Side chains at the interface between an antibody and archease

Archease is a small protein that assists the RNA ligase RtcB. The site considered here lies mostly on its beta strands. One strand runs from Thr49 to Ser55 and carries two acids, Glu51 and Glu53. Others present Glu83, Arg85, His87, Lys89 and Lys94, along with the hydrophobic Leu96 and Leu98. The site also takes in a loop from Ala46 to Asp48 and the helical residues Glu65, Arg69, Leu73 and Glu77.

The target sequence is: MMPAFETFEHGADVGVRGFGNTLEEAFANGAKAMFSVMVDIERVEAKDTFEIECSSYDLETLFVEWLNRLLTLAGTERVVFSEFRVHIKDYNLKALALGERFDPKRHEPSVEVKGATYSMLKVEKKNHQFMAQCVVDV

The binder is an antibody Fv, and the starting design is: VH: QVQLVQSGAEVKKPGSSVKVSCKASGYTLRDGPIHWVRQAPGQGLEWMGIIDPLLDKAYYNQRFKGRVTITADESTSTAYMELSSLRSEDTAVYYCARRDFELFALDYWGQGTLVTVSS VL: DIVMTQTPLSLSVTPGQPASISCRSSQSLVLGGGTFGLHWYLQKPGQSPQLLIYKASNRFSGVPDRFSGSGSGTDFTLKISRVEAEDVGVYYCMQSLRTPITFGQGTKLEIK

The predicted pose of the binder on its target:
């Protein structure tokens, strides 16, 4: 039984990996993996919603764009996210990111993610399960 | 075709509660969350909240927190909005509307339910 | 909360003449990719609101081409190239970018 998401070591940086029965679930869970690197996402209330959309040339570059768009939005709005609703059609992604204003005392911040990279980038379907992964710079 | 049909008008006394239903057809509730918007007589539109059955979560405008409960029953394709501790200021038409994720807009609206609060 | 400000709040138009309604948001409504979380609705007398324009400039299905939307960032405009009798009602802009979802005050359009 696969976890929803996990992280893995990659030198001084961190790999993030999302799994799902759909591509959208794998992308959502990849985002959860990334935010779990930065904060204790179980302490983040999913009480405010934020719309986002992005597009790319293939699914792998779309995953990187997805993660980097979330980092930009989180920084601009001073929020952290813990839940995601993703819709993908071709190479276009539309999503709701759910979370709240960043609270350093309650959210237990850990490391800052500076960006998602193309390192170890993979989006695949294997035995009816989807997986999306890449390395994020910390 | 997407259609949202709401329950009928209600007359309520102050201090009571009202529960408005919104039956969706032509799509699956998981694909388009239901929002609730009200309009007092002669006034503009005020967003009340949303139920997202996929995430099994409801979100509320803080102006209504503590008085509003929004739920959904996927088996009957019906969303509900319950407003408690009614006041005369709650007299309004209450609308449900679907949010389309391609448009990000509220593209289909119910016909509205007039709730009148009077002694 | 994102505040949506419409101008004018009412207008009276001779049939066949153009009309223009402005909507300004208190913060940027950018979604990404050149799109904006700004939408326009018409509420005809006695009816539910109906979607006219989504993402600032896209006409919803069945909306006549005399309706157009434009704008970016915080400033948006709805235009009607030639007003007809059926266009009477109240026009609202709405932002969907973040909760709470907020509407402009409305612009009442009447025929002169």
């Amino acid at each position: 039984m696969m976890p929803a998401f996990e992280t893995f070591e990659h030198g001084a940086d961190v790999g993030v990996r999302g799994f799902g029965n759909t591509l959208e679930e794998a992308f959502a869970n990849g985002a959860k993996a990334m935010f779990s690197v930065m904060v204790d996402i179980e302490r983040v209330e999913a009480k405010d919603t934020f719309e986002i959309e992005c597009s790319s040339y293939d699914l792998e570059t779309l995953f990187v764009e997805w993660l980097n768009r979330l980092l930009t939005l989180a920084g601009t709005e001073r929020v952290v996210f813990s839940e995601f609703r993703v819709h993908i059609k071709d190479y276009n992604l539309k999503a709701l990111a759910l979370g709240e204003r960043f609270d350093p005392k309650r959210h237990e911040p850990s490391v800052e993610v500076k960006g998602a990279t193309y390192s170890m980038l993979k989006v695949e379907k294997k035995n009816h399960q989807f997986m999306a992964q890449c390395v994020v710079d910390v | 075709q997407v259609q949202l049909v709401q329950s009928g008008a209600e007359v309520k006394k102050p201090g009571s509660s009202v529960k408005v239903s919104c039956k969706a057809s032509g799509y699956t509730l998981r694909d388009g969350p239901i929002h609730w918007v009200r309009q007092a007589p002669g006034q503009g539109l005020e967003w009340m909240g949303i139920i997202d059955p996929l995430l099994d979560k409801a979100y509320y405008n803080q102006r209504f927190k503590g008085r509003v409960t929004i739920t959904a029953d996927e088996s009957t394709s019906t969303a509900y909005m319950e407003l408690s501790s009614l006041r005369s200021e709650d007299t309004a038409v209450y609308y449900c509307a679907r949010r389309d994720f391609e448009l990000f807009a509220l593209d289909y609206w119910g016909q509205g339910t007039l709730v009148t609060v009077s002694s | 909360d994102i505040v949506m400000t419409q101008t004018p709040l009412s207008l009276s138009v001779t049939p066949g003449q153009p009309a223009s309604i402005s909507c300004r948001s208190s913060q940027s409504l950018v979604l990404g990719g050149g799109t904006f979380g700004l939408h326009w609705y018409l509420q005809k007398p006695g009816q539910s609101p109906q979607l006219l324009i989504y993402k600032a400039s896209n006409r919803f299905s069945g909306v006549p081409d005399r309706f157009s939307g434009s704008g970016s960032g915080t400033d948006f405009t709805l235009k009607i190239s030639r007003v007809e009798a059926e266009d009477v009602g109240v026009y609202y802009c709405m932002q969907s970018l973040r909760t709470p979802i907020t509407f402009g005050q409305g612009t009442k359009l009447e025929i002169k």

Residues are numbered sequentially along each chain, without a standard antibody scheme. Antibody residues are marked heavy or light, and all others belong to archease. Every structure and outcome here comes from computational prediction and assessment of the interface, with nothing measured. Each design is made from the incumbent, the best design so far, and is compared with it.

At the start, the heavy chain surrounds target Arg85 and forms salt bridges to Glu51, Glu83 and Lys94. The light chain makes backbone hydrogen bonds along target Thr49, Glu51 and Glu53, and salt bridges to Glu53 and Glu77. Both chains therefore converge on Glu51.

The first design, heavy L54E+F101Q, is predicted to weaken binding greatly. In the incumbent, heavy Leu54 in CDR-H2 lies against target Arg85, while heavy Phe101 in CDR-H3 covers Arg85 and Leu96. The variant yields no reliable model of the complex, so its contacts are unknown. Arginine has a hydrocarbon stem and a flat tip that pack well against nonpolar groups, and making two such neighbors polar plausibly costs more than a new acid could repay. The loss cannot be assigned to either mutation alone.

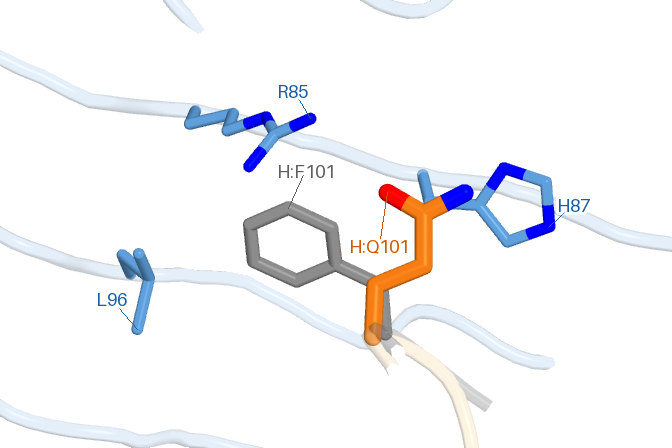
Heavy F101Q near target Arg85, His87 and Leu96, with the old side chain gray, the new one orange and the target residues blue. Only one of the repeated predictions is pictured each time, with dashes for its possible hydrogen bonds; the text follows the consensus of the predictions, so the two can differ.

Light L31Y+R98G also gives a large predicted loss. Light Leu31 in CDR-L1 rests on target Glu51 and pairs its backbone with that of Glu53. Light Arg98 in CDR-L3 lies against target Phe50 and forms a salt bridge with Glu77. The variant cannot be placed with confidence. Glycine can supply neither of the arginine's interactions, and tyrosine may crowd the strand, but their separate effects are unresolved.

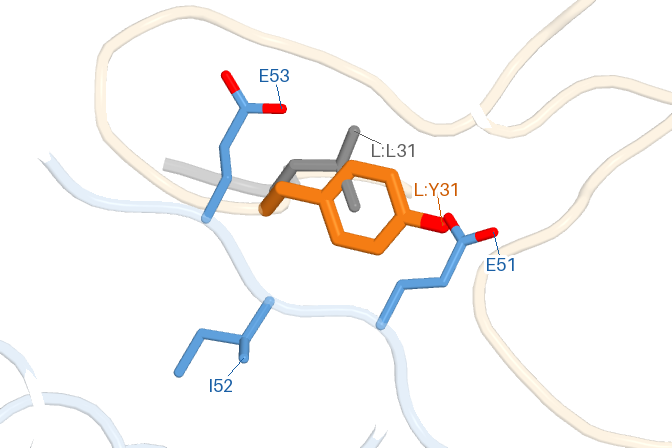
Light L31Y, laid onto the earlier design's pose, with target Glu51, Ile52 and Glu53.

Heavy E102Y is strongly disfavored by the calculation. Heavy Glu102 in CDR-H3 hydrogen bonds to target His87 and pairs with the charge of Lys94. With tyrosine, no dependable binding arrangement emerges. A likely reason is that this basic patch suits a carboxylate better than a bulky neutral ring. The starting design remains the incumbent.

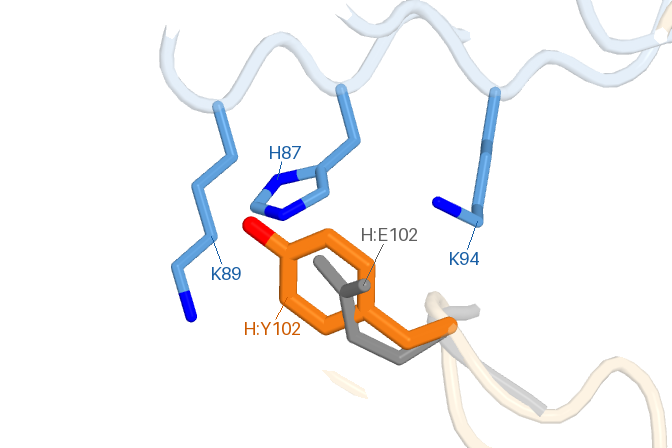
Heavy E102Y, superposed on the earlier design's pose, with target His87, Lys89 and Lys94.

With heavy P33T + light G32Y, predicted affinity rises. Light Gly32 in CDR-L1 only grazes target Glu53 and Arg69, whereas the tyrosine lies against Glu53, Cys54 and Arg69 and hydrogen bonds to the backbone of Ser55. In CDR-H1, heavy Pro33 rests on target Arg85, and the threonine retains little of that contact.

Elsewhere, heavy Leu55 loses its packing with target Leu98, while target Glu53 loses its backbone bond to light Leu31 and its packing with light Thr35. The tyrosine, bridging strand and helix, is a plausible source of the net gain, though neither mutation is tested alone. Both are carried forward in the new incumbent.

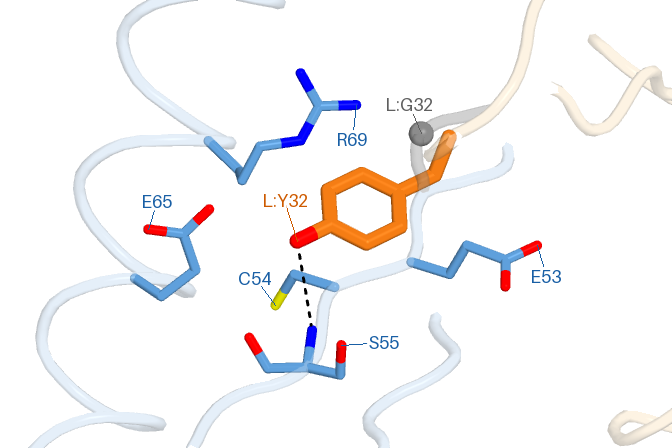
Light G32Y with target Glu53, Cys54, Ser55, Glu65 and Arg69.

Heavy D52Y + light S96H is expected to be a much weaker binder. Heavy Asp52 in CDR-H2 sits against target Arg85 in a salt bridge, and light Ser96 in CDR-L3 hydrogen bonds to target Glu51. The modelled complex of the variant is too uncertain to read. Each mutation puts a ring where a small polar group meets a charged partner, so crowding and lost bonds are both reasonable explanations, at either position or both.

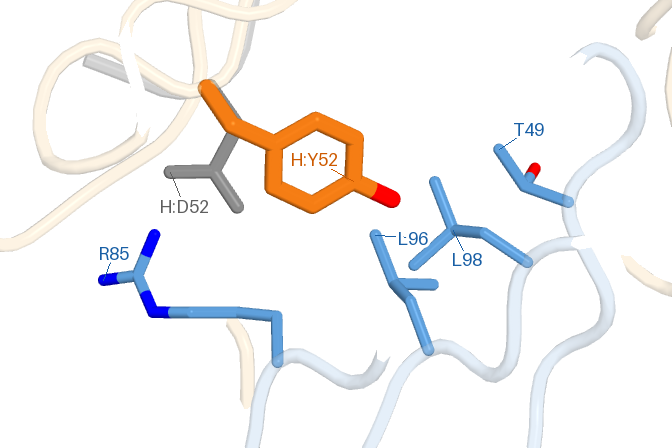
Heavy D52Y, laid onto the earlier design's pose, with target Thr49, Arg85, Leu96 and Leu98.

Heavy G32D leaves predicted binding about the same. Both glycine and aspartate at this CDR-H1 position make only marginal contact with target Arg85. New packing appears between heavy Lys57 and target Glu83, and between heavy Phe101 and target Ala95, without evident benefit. An acid near an arginine does not necessarily form a salt bridge, which also needs the proper distance and direction. The mutation is not kept.

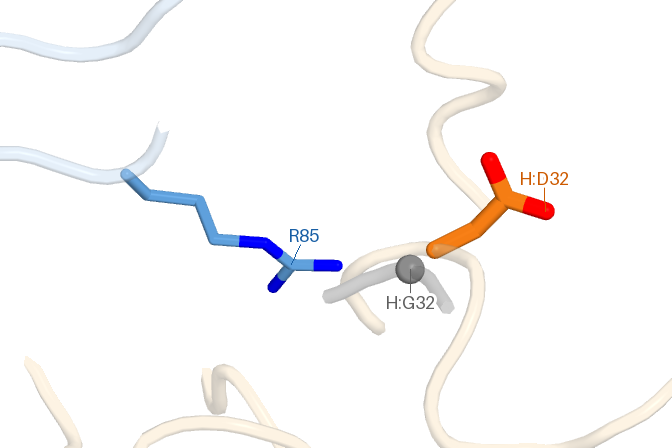
Heavy G32D beside target Arg85.

For heavy F101L, the calculation shows no clear preference. In the current incumbent, heavy Phe101 touches target Arg85, His87 and Leu96, and leucine reaches the same residues. Heavy Lys57 adds packing with target Glu83, as heavy Glu102 does with target Lys94. Nonpolar bulk appears sufficient here without an aromatic ring. The incumbent keeps phenylalanine.

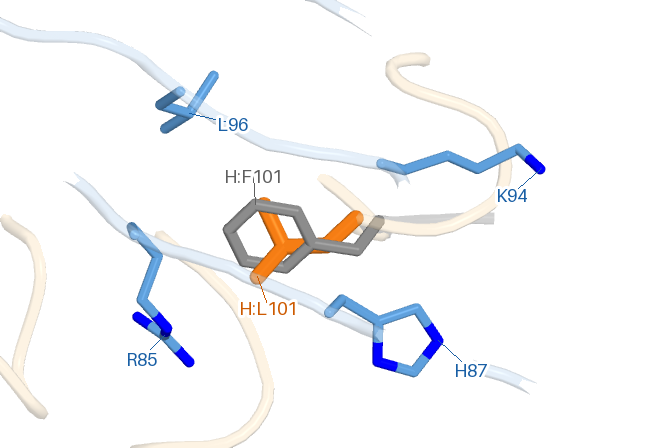
Heavy F101L with target Arg85, His87, Lys94 and Leu96.

Heavy Y59W+E102D is predicted to bind about as well as the incumbent. Heavy Tyr59 in CDR-H2 lies against target Ala46, Thr49 and Leu98. Tryptophan keeps the latter two contacts, adds Lys47 and hydrogen bonds to the backbone of Ala46. Heavy Asp102 gives up the bond to target His87, but forms salt bridges with both Lys89 and Lys94 and a backbone hydrogen bond to Lys94. Heavy Lys57 again settles against target Glu83. More contacts need not mean a better interface, partly because polar groups must shed water to make them. Neither mutation is adopted.

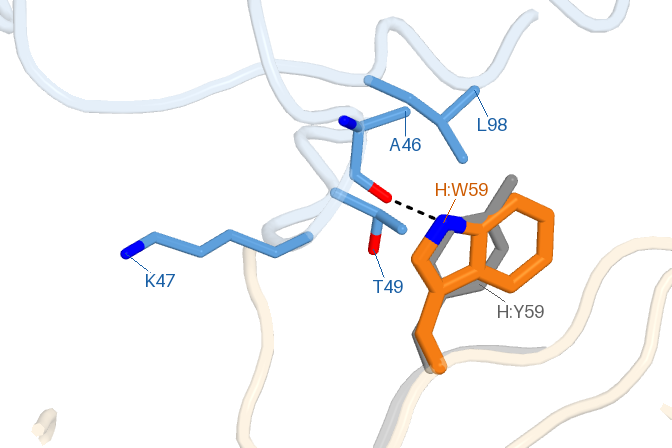
Heavy Y59W with target Ala46, Lys47, Thr49 and Leu98.

Heavy Y59H brings neither a predicted gain nor a loss. Histidine gives up the tyrosine's packing with target Ala46 and Thr49, lies against Lys47 and Leu98, and hydrogen bonds to the backbones of Ala46 and Lys47. Light Tyr32 also gains contact with target Ser55. The smaller, more polar ring seems to trade packing for hydrogen bonding at roughly equal value, and the incumbent stands.

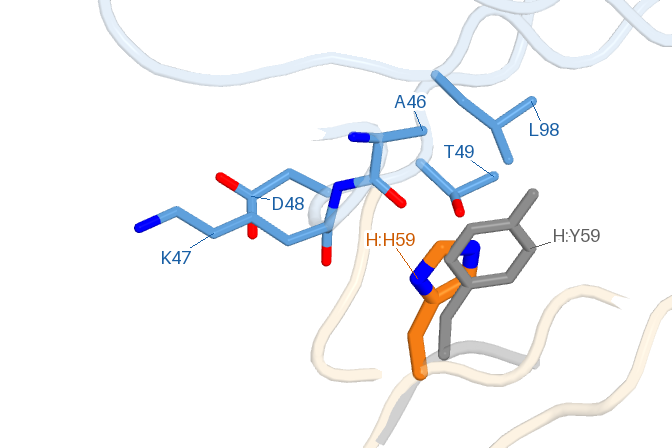
Heavy Y59H with target Ala46, Lys47, Asp48, Thr49 and Leu98.

With heavy E102D alone, predicted affinity holds steady. The shorter acid loses the hydrogen bond to target His87, keeps the salt bridge to Lys94 and adds a backbone hydrogen bond to that lysine. Heavy Leu55 meanwhile loses its packing with target Arg85. Set beside the tyrosine result, this suggests that an acid facing Lys94 matters more than its exact length or the bond to His87. Glutamate stays.

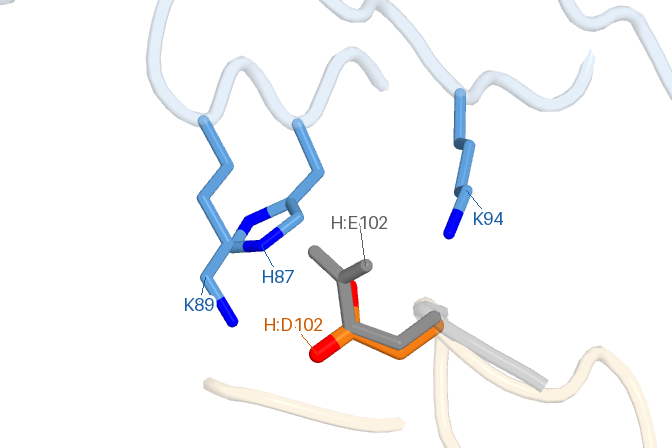
Heavy E102D with target His87, Lys89 and Lys94.

Heavy D31E is essentially neutral in the calculation. Heavy Asp31 in CDR-H1 scarcely reaches target Arg85, and the longer glutamate does no more. Like its neighbor at heavy position 32, it seems to lie at the margin of the interface. The incumbent is unchanged.

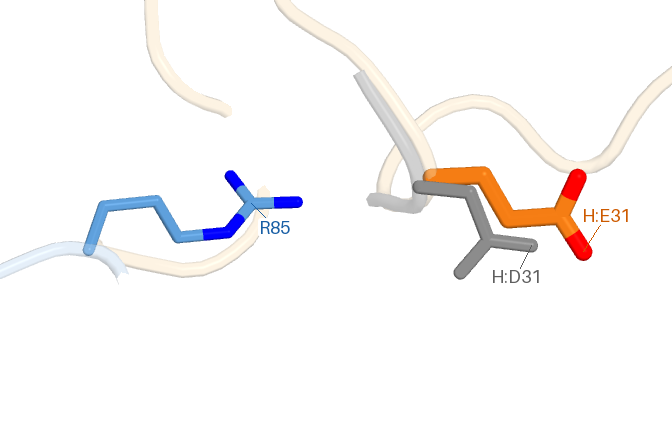
Heavy D31E beside target Arg85.

Predicted affinity falls sharply with heavy F104L. Heavy Phe104 in CDR-H3 lies against target Glu51 and Lys94, and the leucine variant has no trustworthy bound model. The broad, flat ring may cover the hydrocarbon stems of these residues in a way that a smaller branched group cannot. The same substitution is tolerated at heavy position 101, so whether a mutation is conservative depends on its surroundings.

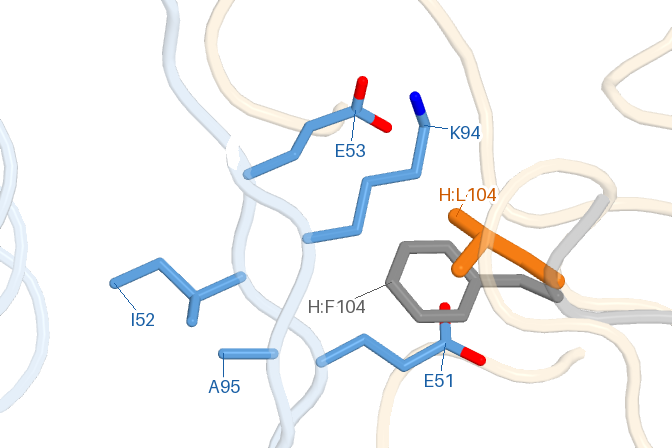
Heavy F104L, superposed on the earlier design's pose, with target Glu51, Ile52, Glu53, Lys94 and Ala95.

Heavy Y59W by itself makes little difference to predicted binding. As in the double mutant, tryptophan replaces packing on target Ala46 with a hydrogen bond to its backbone and lies against Lys47, Thr49 and Leu98, while heavy Lys57 gains packing with target Glu83. Each half of heavy Y59W+E102D is thus neutral alone, which argues against a gain in one having hidden a loss in the other. Tyrosine is retained.

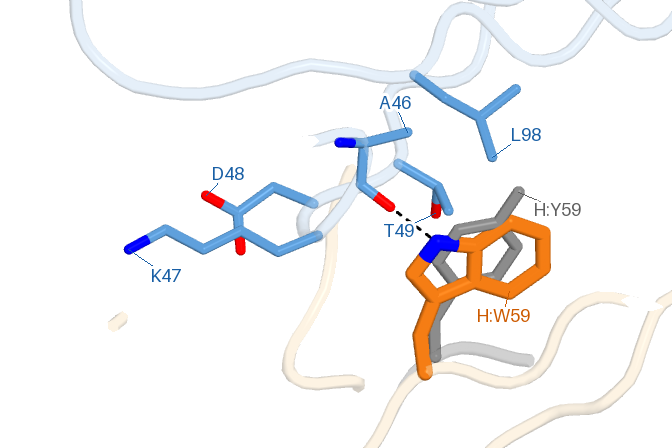
Heavy Y59W with target Ala46, Lys47, Asp48, Thr49 and Leu98.

Light G37S is predicted to strengthen binding. Light Gly37 in CDR-L1 has almost no contact with target Glu51, but serine hydrogen bonds to it. A carboxylate can accept several hydrogen bonds, and the small hydroxyl probably helps satisfy an acid enclosed by both antibody chains. Heavy Lys57 also gains packing with target Glu83, but that occurs in several neutral designs and is a less likely explanation. Light Ser37 joins the incumbent.

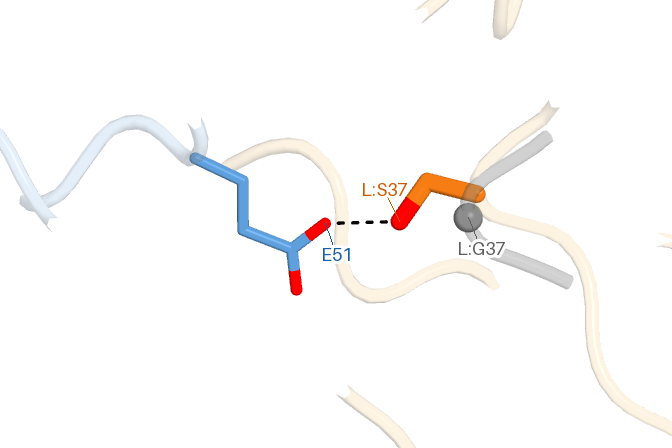
Light G37S beside target Glu51.

Heavy F101L, made in this new background, again leaves predicted affinity about level. Leucine keeps the contacts with target Arg85 and Leu96 but this time loses His87. Heavy Glu102 gains packing with target His87 and Lys94, and heavy Phe104 with target Glu53, so the rest of the loop may compensate. The mutation is not carried forward.

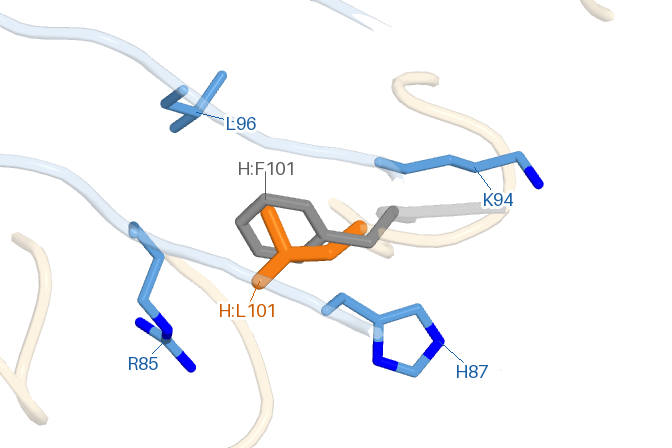
Heavy F101L among target Arg85, His87, Lys94 and Leu96.

Heavy L55P produces a large predicted loss. Heavy Leu55 in CDR-H2 rests against target Arg85, which proline hardly reaches. A new backbone hydrogen bond from heavy Leu54 to that arginine does not make up the difference. Lost packing is probably only part of the cause, since the same contact disappears in the neutral heavy E102D design. Proline also restricts the backbone and removes an amide hydrogen, and may distort this loop.

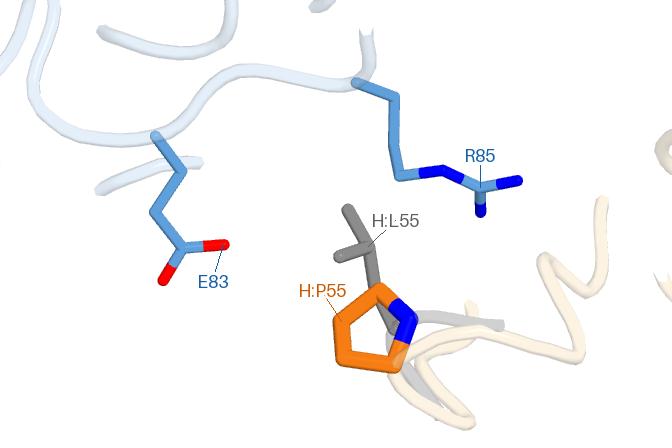
Heavy L55P with target Glu83 and Arg85.

Light L97F is favored by the calculation. Light Leu97 in CDR-L3 contributes a hydrogen bond between its backbone and that of target Glu51. Phenylalanine preserves this bond and also reaches the helical residues Leu73 and Glu77, while light Gln27 gains a hydrogen bond to target Glu77. The larger ring likely helps by covering helix surface without disturbing the strand pairing. This design becomes the incumbent.

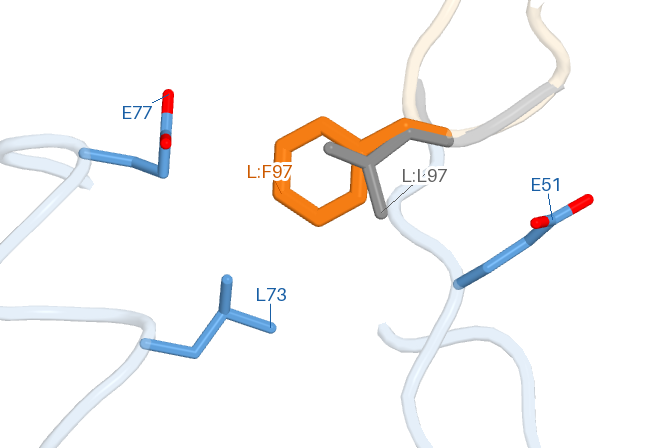
Light L97F with target Glu51, Leu73 and Glu77.

The best design overall combines heavy P33T with light G32Y+G37S+L97F. It is expected to be a much stronger binder than the start, and its interface is modelled with confidence.

Its sequence is: VH: QVQLVQSGAEVKKPGSSVKVSCKASGYTLRDGTIHWVRQAPGQGLEWMGIIDPLLDKAYYNQRFKGRVTITADESTSTAYMELSSLRSEDTAVYYCARRDFELFALDYWGQGTLVTVSS VL: DIVMTQTPLSLSVTPGQPASISCRSSQSLVLYGGTFSLHWYLQKPGQSPQLLIYKASNRFSGVPDRFSGSGSGTDFTLKISRVEAEDVGVYYCMQSFRTPITFGQGTKLEIK

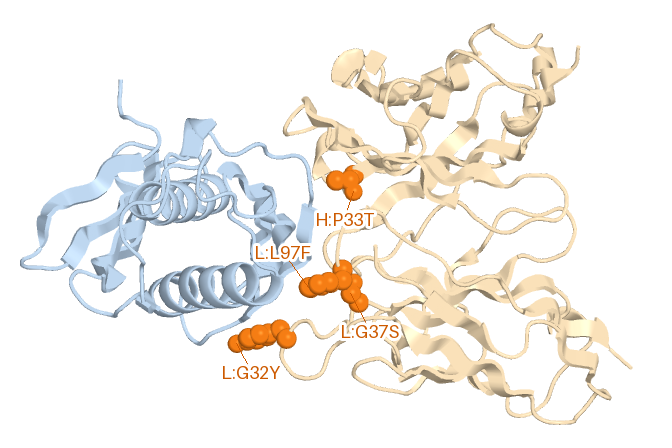
The whole final complex, with archease pale blue, the antibody pale orange and the side chains that differ from the start as orange spheres.

The predictions favor a binder that pairs with the backbone of target Thr49 and Glu51, here through light Thr99 and Phe97, and surrounds Glu51 with complementary groups. Heavy Arg99 supplies positive charge, light Ser37 and Ser96 supply small hydroxyls, and heavy Phe104 supplies an aromatic cover. They also favor rings that reach the helical residues. Light Phe97 meets target Leu73 and Glu77, beside the salt bridge from light Arg98. Light Tyr32, though only introduced alongside another mutation, extends in the final model from target Glu53, Cys54 and Ser55 to Glu65 and Arg69.

On the heavy chain, the predictions favor an acid of either length at position 102 facing target Lys94, and Asp52 with nonpolar neighbors at positions 54 and 101 around target Arg85. There is latitude at heavy 101, which accepts phenylalanine or leucine, and at heavy 59, which accepts tyrosine, tryptophan or histidine. The acidic substitutions at heavy 31 and 32 offer no predicted advantage. The single changes to avoid are tyrosine at heavy 102, leucine at heavy 104 and proline at heavy 55. With less certainty about the individual positions, the paired mutations warn against making the cover of Arg85 polar, removing the light Arg98 side chain, or putting rings at heavy 52, light 31 and light 96.